A minibinder on the surface of Embryo-specific protein 3

The surface that this binder covers on Embryo-specific protein 3, a protein of seed plants (Spermatophyta), is made mostly of loops, with strands along one side. Arginines stand among aromatic and other nonpolar side chains, and a glutamate lies on the strands. The binder has 69 residues, arranged as two helices joined by a long loop.

Target sequence: MKRLRILTVVAIAFTSLPVQGSSTICSYSVEIETTCAQSAATSDHVSVRFGDSEGNLIIVKHLNNPKPLYAAKGGVRRGGYGGFGRCAIDMFEASGQCMSQRVCYLYLKKVGSDDWRPGWVRVLHRQDGGRVVVPVSYMFYFRTFVPENVWYGFDYCHSKGGGFVPHVVSFNE

Starting binder sequence: SSEELAARLEAISAQQDRITEALRRYGLPAGPPGPEPGPGSDADLQRFLSAEYQRLDRESFRVREARAR

Backbone model:
Amino acid sequence: MKRLRILTVVAIAFTSLPVQGSSTICSYSVEIETTCAQSAATSDHVSVRFGDSEGNLIIVKHLNNPKPLYAAKGGVRRGGYGGFGRCAIDMFEASGQCMSQRVCYLYLKKVGSDDWRPGWVRVLHRQDGGRVVVPVSYMFYFRTFVPENVWYGFDYCHSKGGGFVPHVVSFNE
Amino acid sequence: SSEELAARLEAISAQQDRITEALRRYGLPAGPPGPEPGPGSDADLQRFLSAEYQRLDRESFRVREARAR
């Protein structure tokens, strides 16, 4: 029994397993609304963490190359647009582990004391050769000022969905 | 006009904030409805407010699209 299991696992695992090669990197669009509320805009650095129920995860430690999908009302100018203006929708590219299930958790981390009130966040998959309009995740509705220097967001992966309020979480690394 | 559309976006955003605040006072999800809550008046409130939020979301996208032209 033990000898048969060992032989089967070793042979199958090394010969037929599609080893994670360079072709396992996937691209996603992260779209982030900042609300129109007073003081909603921020110039602080923002990180995002999102993944699926199967352990696939993407972290972007600094969302710093926005494509503005909708221009901020009144234009917030801070030495070049870094994103997160009032009323704005910004798109960021994120690359990493390919999701094998829908994206079901997402957390934001803002570093600094410049307040930020995100509206919604969504992650779009490029399953159809770059068509980014097809949603592949929940819409994550923040609509509150986020606490500074902590991961703050949602986890829908294993809950029935009751109490979908954002929460603080620690990822001890 | 662009100014009227911008004012409309601000009004929609403010109303969505109020709806979200109301839902969260009762521990209910904002935006699209989650799993059905148990029976009671909170389920009817959640359905009403969530439907209104979704209507405002759709209007917000339409206003943004019109303003970007």

At the start, the binder's first helix runs past target Cys36, Arg86, Arg117 and Arg143. Its loop lies against target Tyr141 and Phe164, and its second helix reaches target Glu33, Tyr70 and Trp120. All structures and effects on binding are computed with a model, and none is measured. Each round makes one or two swaps in the parent, the best design up to that point.

Round one changes arginine 24, in the first helix, to glutamate, and the variant is predicted to bind far worse. The arginine hydrogen bonds to the backbone of target Tyr141 and Phe142 and rests against Val165 and Pro166. With glutamate, the binder has no reliable placement. A short, acidic side chain probably suits this partly nonpolar patch poorly.

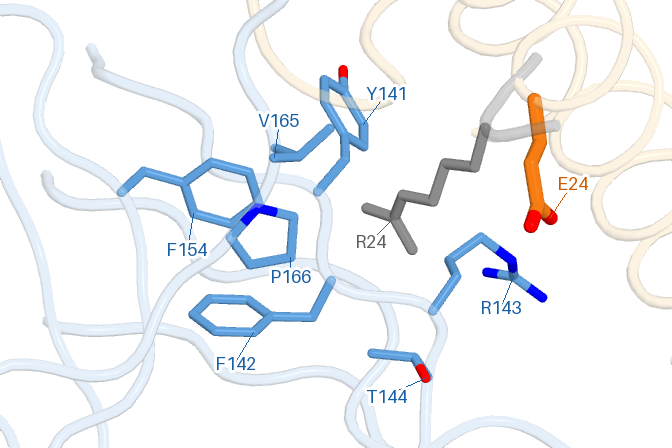
Arginine 24 to glutamate near target Tyr141, Phe142, Val165 and Pro166, with the old side chain gray, the new one orange and target residues blue. Each close-up shows one of several predicted models, with close polar atoms joined by dashes; the text goes by what most predictions agree on, which may be fewer bonds.

Round two pairs alanine 30 to valine with proline 35 to phenylalanine, both in the loop, and predicted binding is better. Alanine only grazes target Tyr141, whereas valine packs against it. Proline has no lasting partner, whereas phenylalanine reaches target Tyr156 and Gly161. Binder Pro32 also gains contact with target Tyr138. Broader nonpolar contact is the likely benefit, though neither swap can be credited alone. This variant becomes the parent.

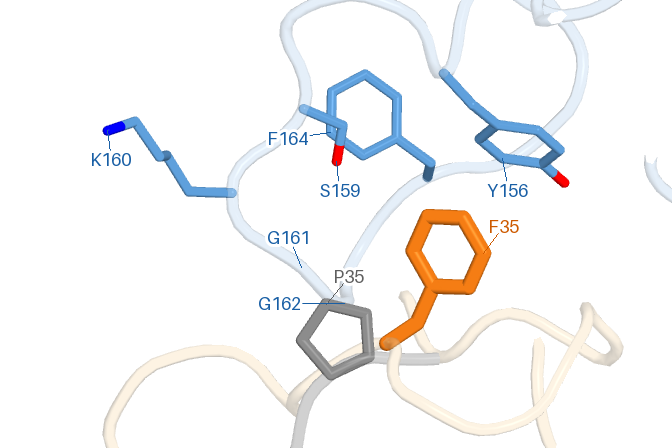
Proline 35 to phenylalanine, with target Tyr156, Gly161 and Phe164.

In round three, arginine 24 to glutamate is tried on the new parent, which is then predicted to bind far worse. Glutamate gives up the arginine's backbone hydrogen bonds and packing, and merely brushes target Arg143 and Thr144. The binder shifts, so that its Arg67 meets target Tyr70 while its Arg64 loses a hydrogen bond to the backbone of target Cys87. A local mismatch seems able to disturb distant contacts.

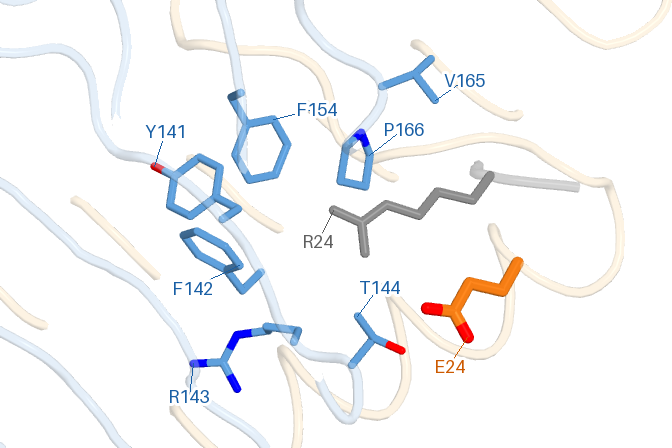
Arginine 24 to glutamate, with target Arg143, Thr144, Val165 and Pro166.

Proline 37 to glutamate, in round four, leaves predicted binding about the same. Neither side chain at this loop position holds a contact with the target. Binder Glu65 and Ala68 come to rest on target Tyr70 without evident benefit, and the parent stays.

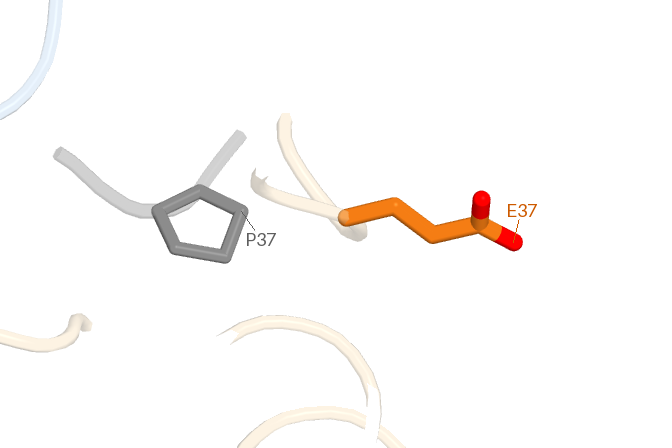
Proline 37 to glutamate, with the old binder laid onto the new pose and no target residue near enough to draw.

Round five turns glutamate 10 to arginine, and the prediction is for far worse binding. In the parent, this first-helix glutamate forms a salt bridge with target Arg86. The swap puts a positive charge beside that same arginine, presumably replacing attraction with repulsion. Binder Arg24 also loses its contact with target Val165.

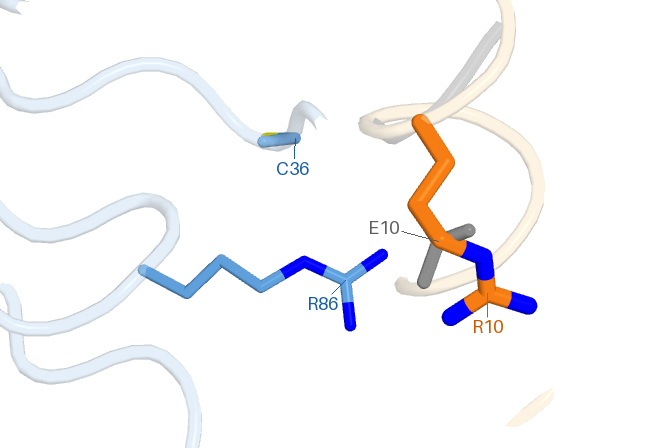
Glutamate 10 to arginine, with target Cys36 and Arg86.

With aspartate 17 to histidine, the variant of round six is predicted to bind far worse. From the middle of the first helix, the aspartate forms salt bridges with target Arg117 and Arg143. Histidine is bulkier and mostly neutral, so it probably cannot hold these positive groups in the same way. The variant's position on the target is too uncertain to describe new contacts.

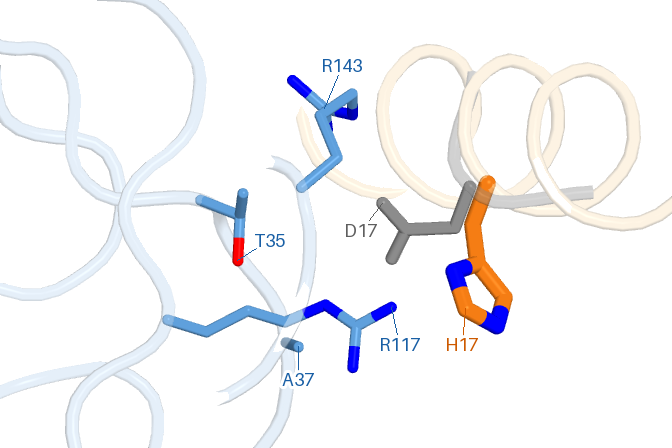
Aspartate 17 to histidine, with the variant laid onto the parent's pose beside target Arg117 and Arg143.

Round seven combines glutamine 16 to tyrosine with threonine 20 to aspartate, and modelled binding is far worse. The original residues, a helical turn apart, both lie against target Arg143, and the variant finds no dependable pose. An acid near an arginine is evidently no guarantee of a gain, although the fault could lie with the aspartate, the large ring or both.

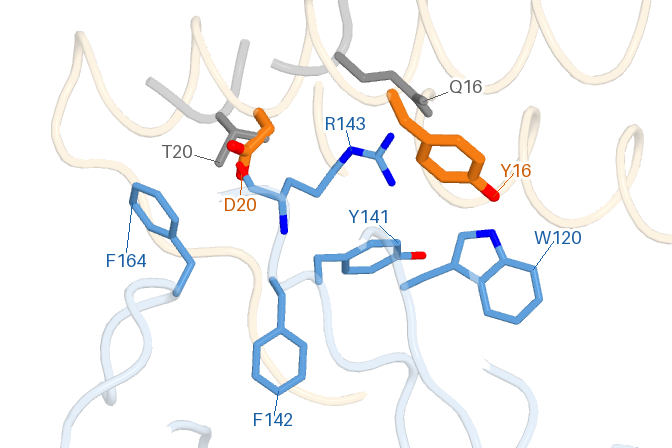
Glutamine 16 to tyrosine and threonine 20 to aspartate, with target Tyr141, Phe142 and Arg143.

Round eight brings glycine 27 to alanine and arginine 64 to glutamine, a pair predicted to bind far worse. In the loop, alanine loses the glycine's faint touch on target Gly163. In the second helix, glutamine keeps the packing on target Tyr70 and the hydrogen bond to the Cys87 backbone, but loses the salt bridge with Glu33 and the contact with Ile89. The binder shifts, and its Arg24 leaves target Val165. The missing charge is a plausible cause, but the swaps are not tested apart.

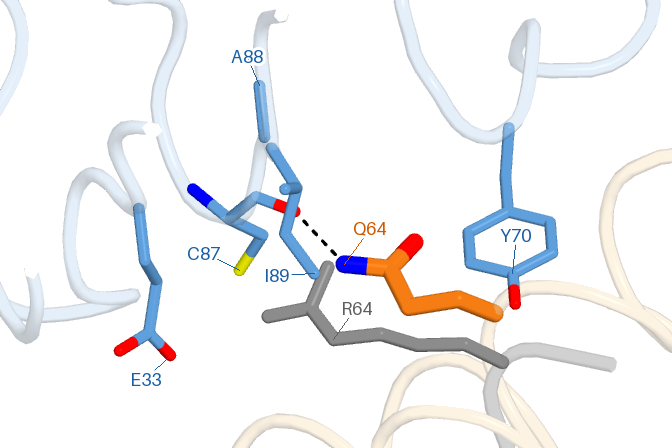
Arginine 64 to glutamine, with target Glu33, Tyr70, Cys87 and Ile89.

Glutamate 65 to glutamine, in round nine, makes no appreciable difference to predicted binding. Although it sits next to binder Arg64, neither the acid nor the amide engages the target steadily, so its charge appears to matter little. The parent is kept.

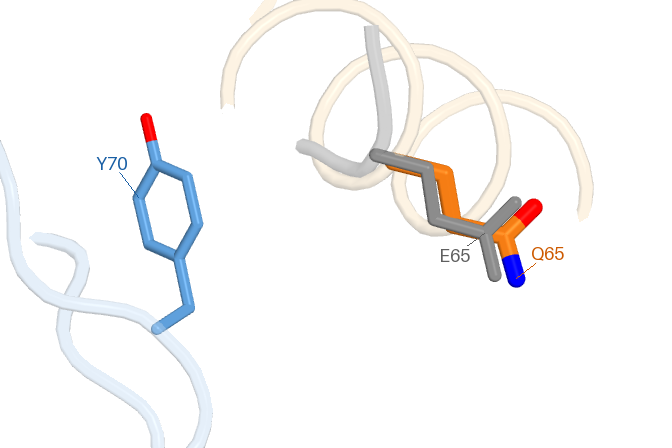
Glutamate 65 to glutamine, with target Tyr70.

Round ten changes aspartate 57 to alanine and arginine 64 to leucine, both in the second helix. The result is predicted to bind far worse and cannot be placed with confidence. In the parent, Asp57 lies at the edge of target Trp120 and Tyr141, while Arg64 is closely engaged with the strands. Leucine can supply neither the salt bridge to target Glu33 nor the side-chain hydrogen bond to Cys87. That may explain the loss, though the alanine could contribute.

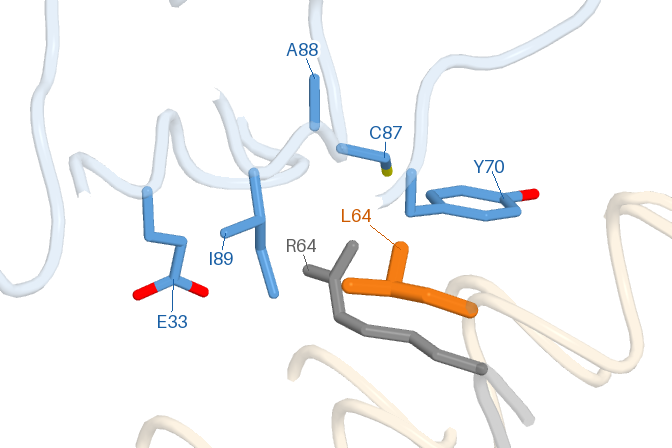
Arginine 64 to leucine, with target Glu33, Tyr70, Cys87 and Ile89.

In round eleven, serine 2 to arginine and glutamine 16 to phenylalanine make predicted binding far worse. Position 2, at the tip of the first helix, only trades a glancing contact with target Lys73 for one with Ala71. Phenylalanine still lies on target Arg143, but the binder moves. Its Asp17 loses the salt bridge to target Arg117, its Tyr53 leaves target Arg143, and its Arg64 parts from target Glu33. The ring may be accommodated at the expense of these contacts, although its effect is not isolated.

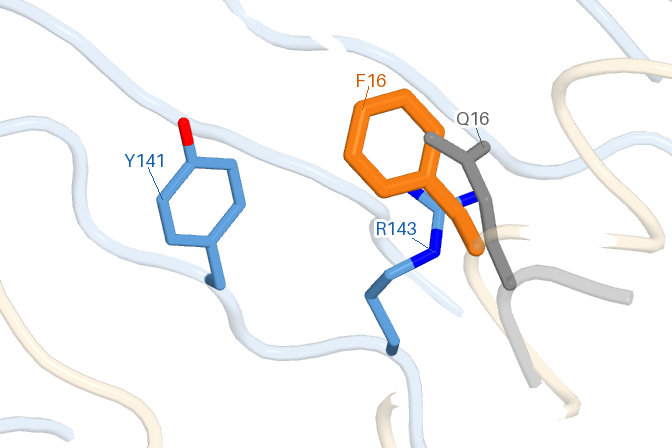
Glutamine 16 to phenylalanine, with target Tyr141 and Arg143.

Round twelve tests glutamine 16 to isoleucine alone, and the variant is predicted to bind worse. Both side chains pack against target Arg143, and the only contact lost is between binder Arg24 and target Pro166. The contacts explain little here, but a flexible, polar side chain may be a better neighbor for the charged arginine than a branched hydrocarbon.

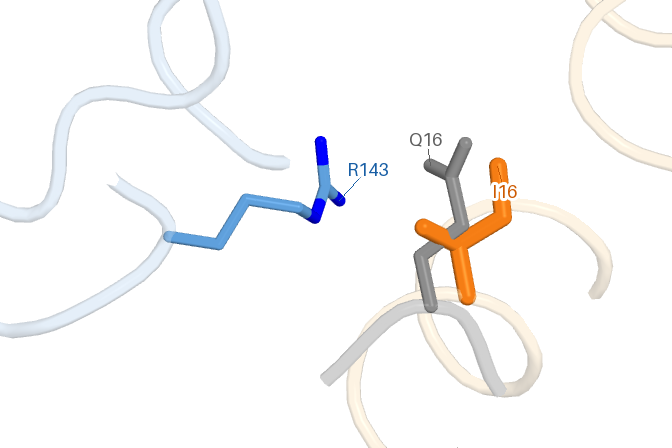
Glutamine 16 to isoleucine, with target Arg143.

For glutamate 10 to tryptophan with glutamine 16 to threonine, in round thirteen, far worse binding is predicted. Tryptophan rests on target Cys36 but offers no salt bridge to Arg86, while threonine keeps the contact with target Arg143. Loss of the charge pair would fit round five, though round twelve suggests that position 16 may share the blame.

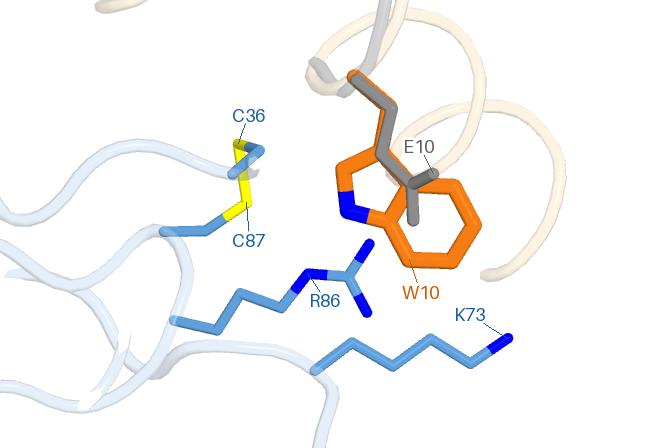
Glutamate 10 to tryptophan, with target Cys36, Lys73, Arg86 and Cys87.

Round fourteen changes alanine 6 to leucine, early in the first helix, and the design is predicted to bind better. Alanine makes no stable contact, and leucine only just reaches target Cys87. The longer side chain may cover some nonpolar surface at the rim, but so light a touch does not fully explain the gain. The leucine is carried forward.

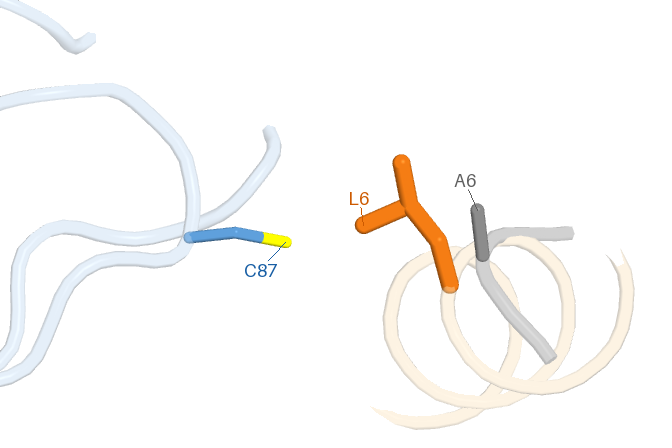
Alanine 6 to leucine, with target Cys87.

Arginine 24 to phenylalanine and glycine 31 to leucine come together in round fifteen, and predicted binding is better. Phenylalanine gives up the arginine's backbone hydrogen bonds but stays against target Val165 and Pro166. Leucine, in the loop, skims target Tyr141 as glycine does. Elsewhere, binder Glu21 gains a salt bridge with target Arg117, and binder Leu6 and Phe35 settle on target Lys73 and Tyr138, respectively. Hydrogen bonds are lost between the binder's Ser13 backbone and target Arg143 and between binder Asp57 and target Tyr141, and binder Pro32 leaves target Tyr138. Set beside the glutamate variants, this suggests that position 24 needs nonpolar packing more than positive charge, though the gain belongs to the pair. Both swaps enter the parent.

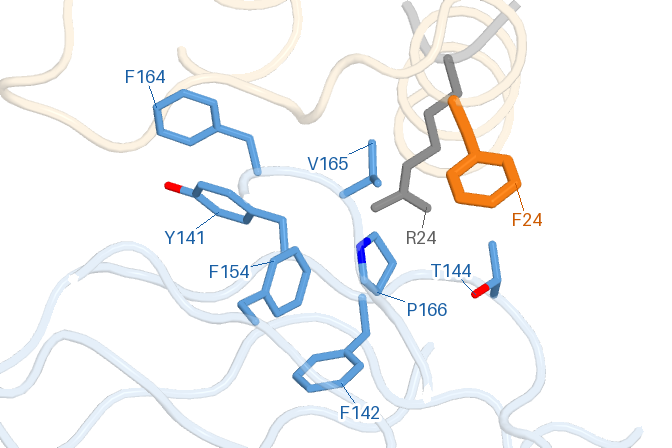
Arginine 24 to phenylalanine, with target Tyr141, Phe142, Val165 and Pro166.

Round sixteen takes leucine 6 to phenylalanine and aspartate 57 to valine, and this variant is predicted to bind worse. The ring keeps the contact with target Lys73 and adds Cys87. Position 57 exchanges a marginal contact with target Trp120 for equally marginal ones with Met139 and Tyr141, and binder Gln16 gains a hydrogen bond to target Arg143. These contacts do not account for the decline.

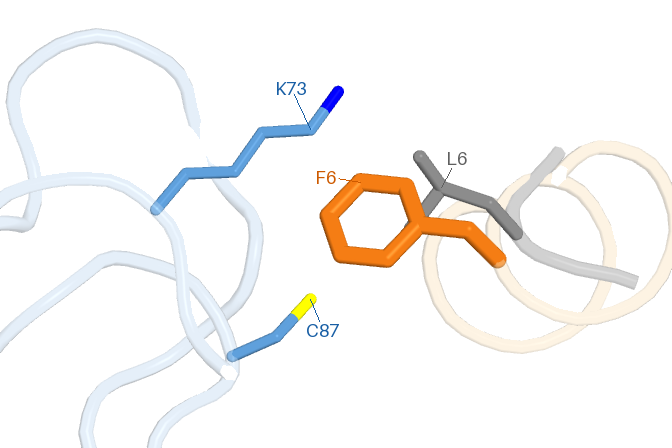
Leucine 6 to phenylalanine, with target Lys73 and Cys87.

Round seventeen joins leucine 9 to glycine with glutamate 10 to aspartate, and binding is predicted to be far worse. In the parent, Leu9 grazes target Cys36, while Glu10 packs against that cysteine and pairs with target Arg86. The variant has no trustworthy pose. Aspartate keeps the charge but has less reach, and glycine tends to loosen a helix, so either swap could be responsible.

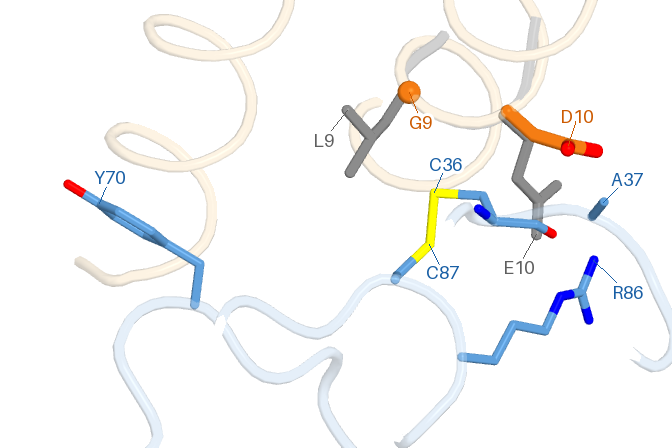
Glutamate 10 to aspartate and leucine 9 to glycine, with target Cys36, Tyr70 and Arg86.

The best design of the series is that of round fifteen, which is predicted to bind far better than the start and has a confidently modelled interface. It carries alanine 6 to leucine, arginine 24 to phenylalanine, alanine 30 to valine, glycine 31 to leucine and proline 35 to phenylalanine.

Final binder sequence: SSEELLARLEAISAQQDRITEALFRYGLPVLPPGFEPGPGSDADLQRFLSAEYQRLDRESFRVREARAR

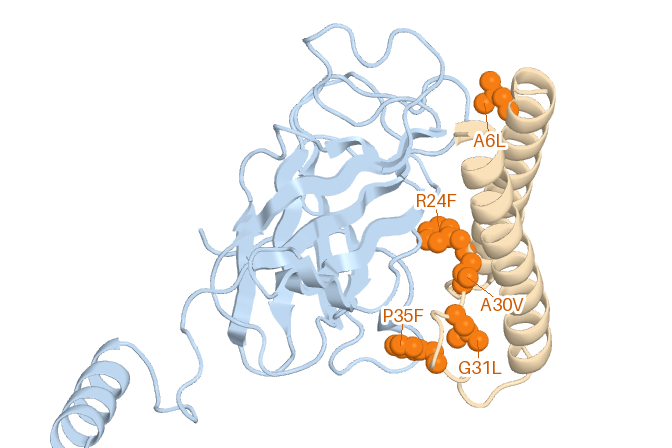
The whole final complex, with the target pale blue, the binder pale orange and side chains that differ from the start as orange spheres.

Against this target, the predictions favor matched charges along the helices. Binder Glu10 meets target Arg86, binder Asp17 meets target Arg117 and Arg143 with support from binder Glu21 at Arg117, and binder Arg64 meets target Glu33. The binder's Ser13, Gln16, Thr20 and Tyr53 surround target Arg143 with neutral, polar side chains, and no tested variant at position 16 equals the one with glutamine.

Around this core, the predictions favor nonpolar side chains: leucine at position 6, phenylalanine at 24 against target Val165 and Pro166, valine at 30 against target Tyr141, and phenylalanine at 35 against target Tyr138 and Phe164. Of these, only the leucine is tested alone. They argue against an acid at 24, a positive charge at 10 and histidine at 17, and, on the evidence of paired swaps, against aromatic rings at 16 or loss of the arginine at 64. The changes of charge at positions 37 and 65, which make little contact with the target, bring no predicted benefit.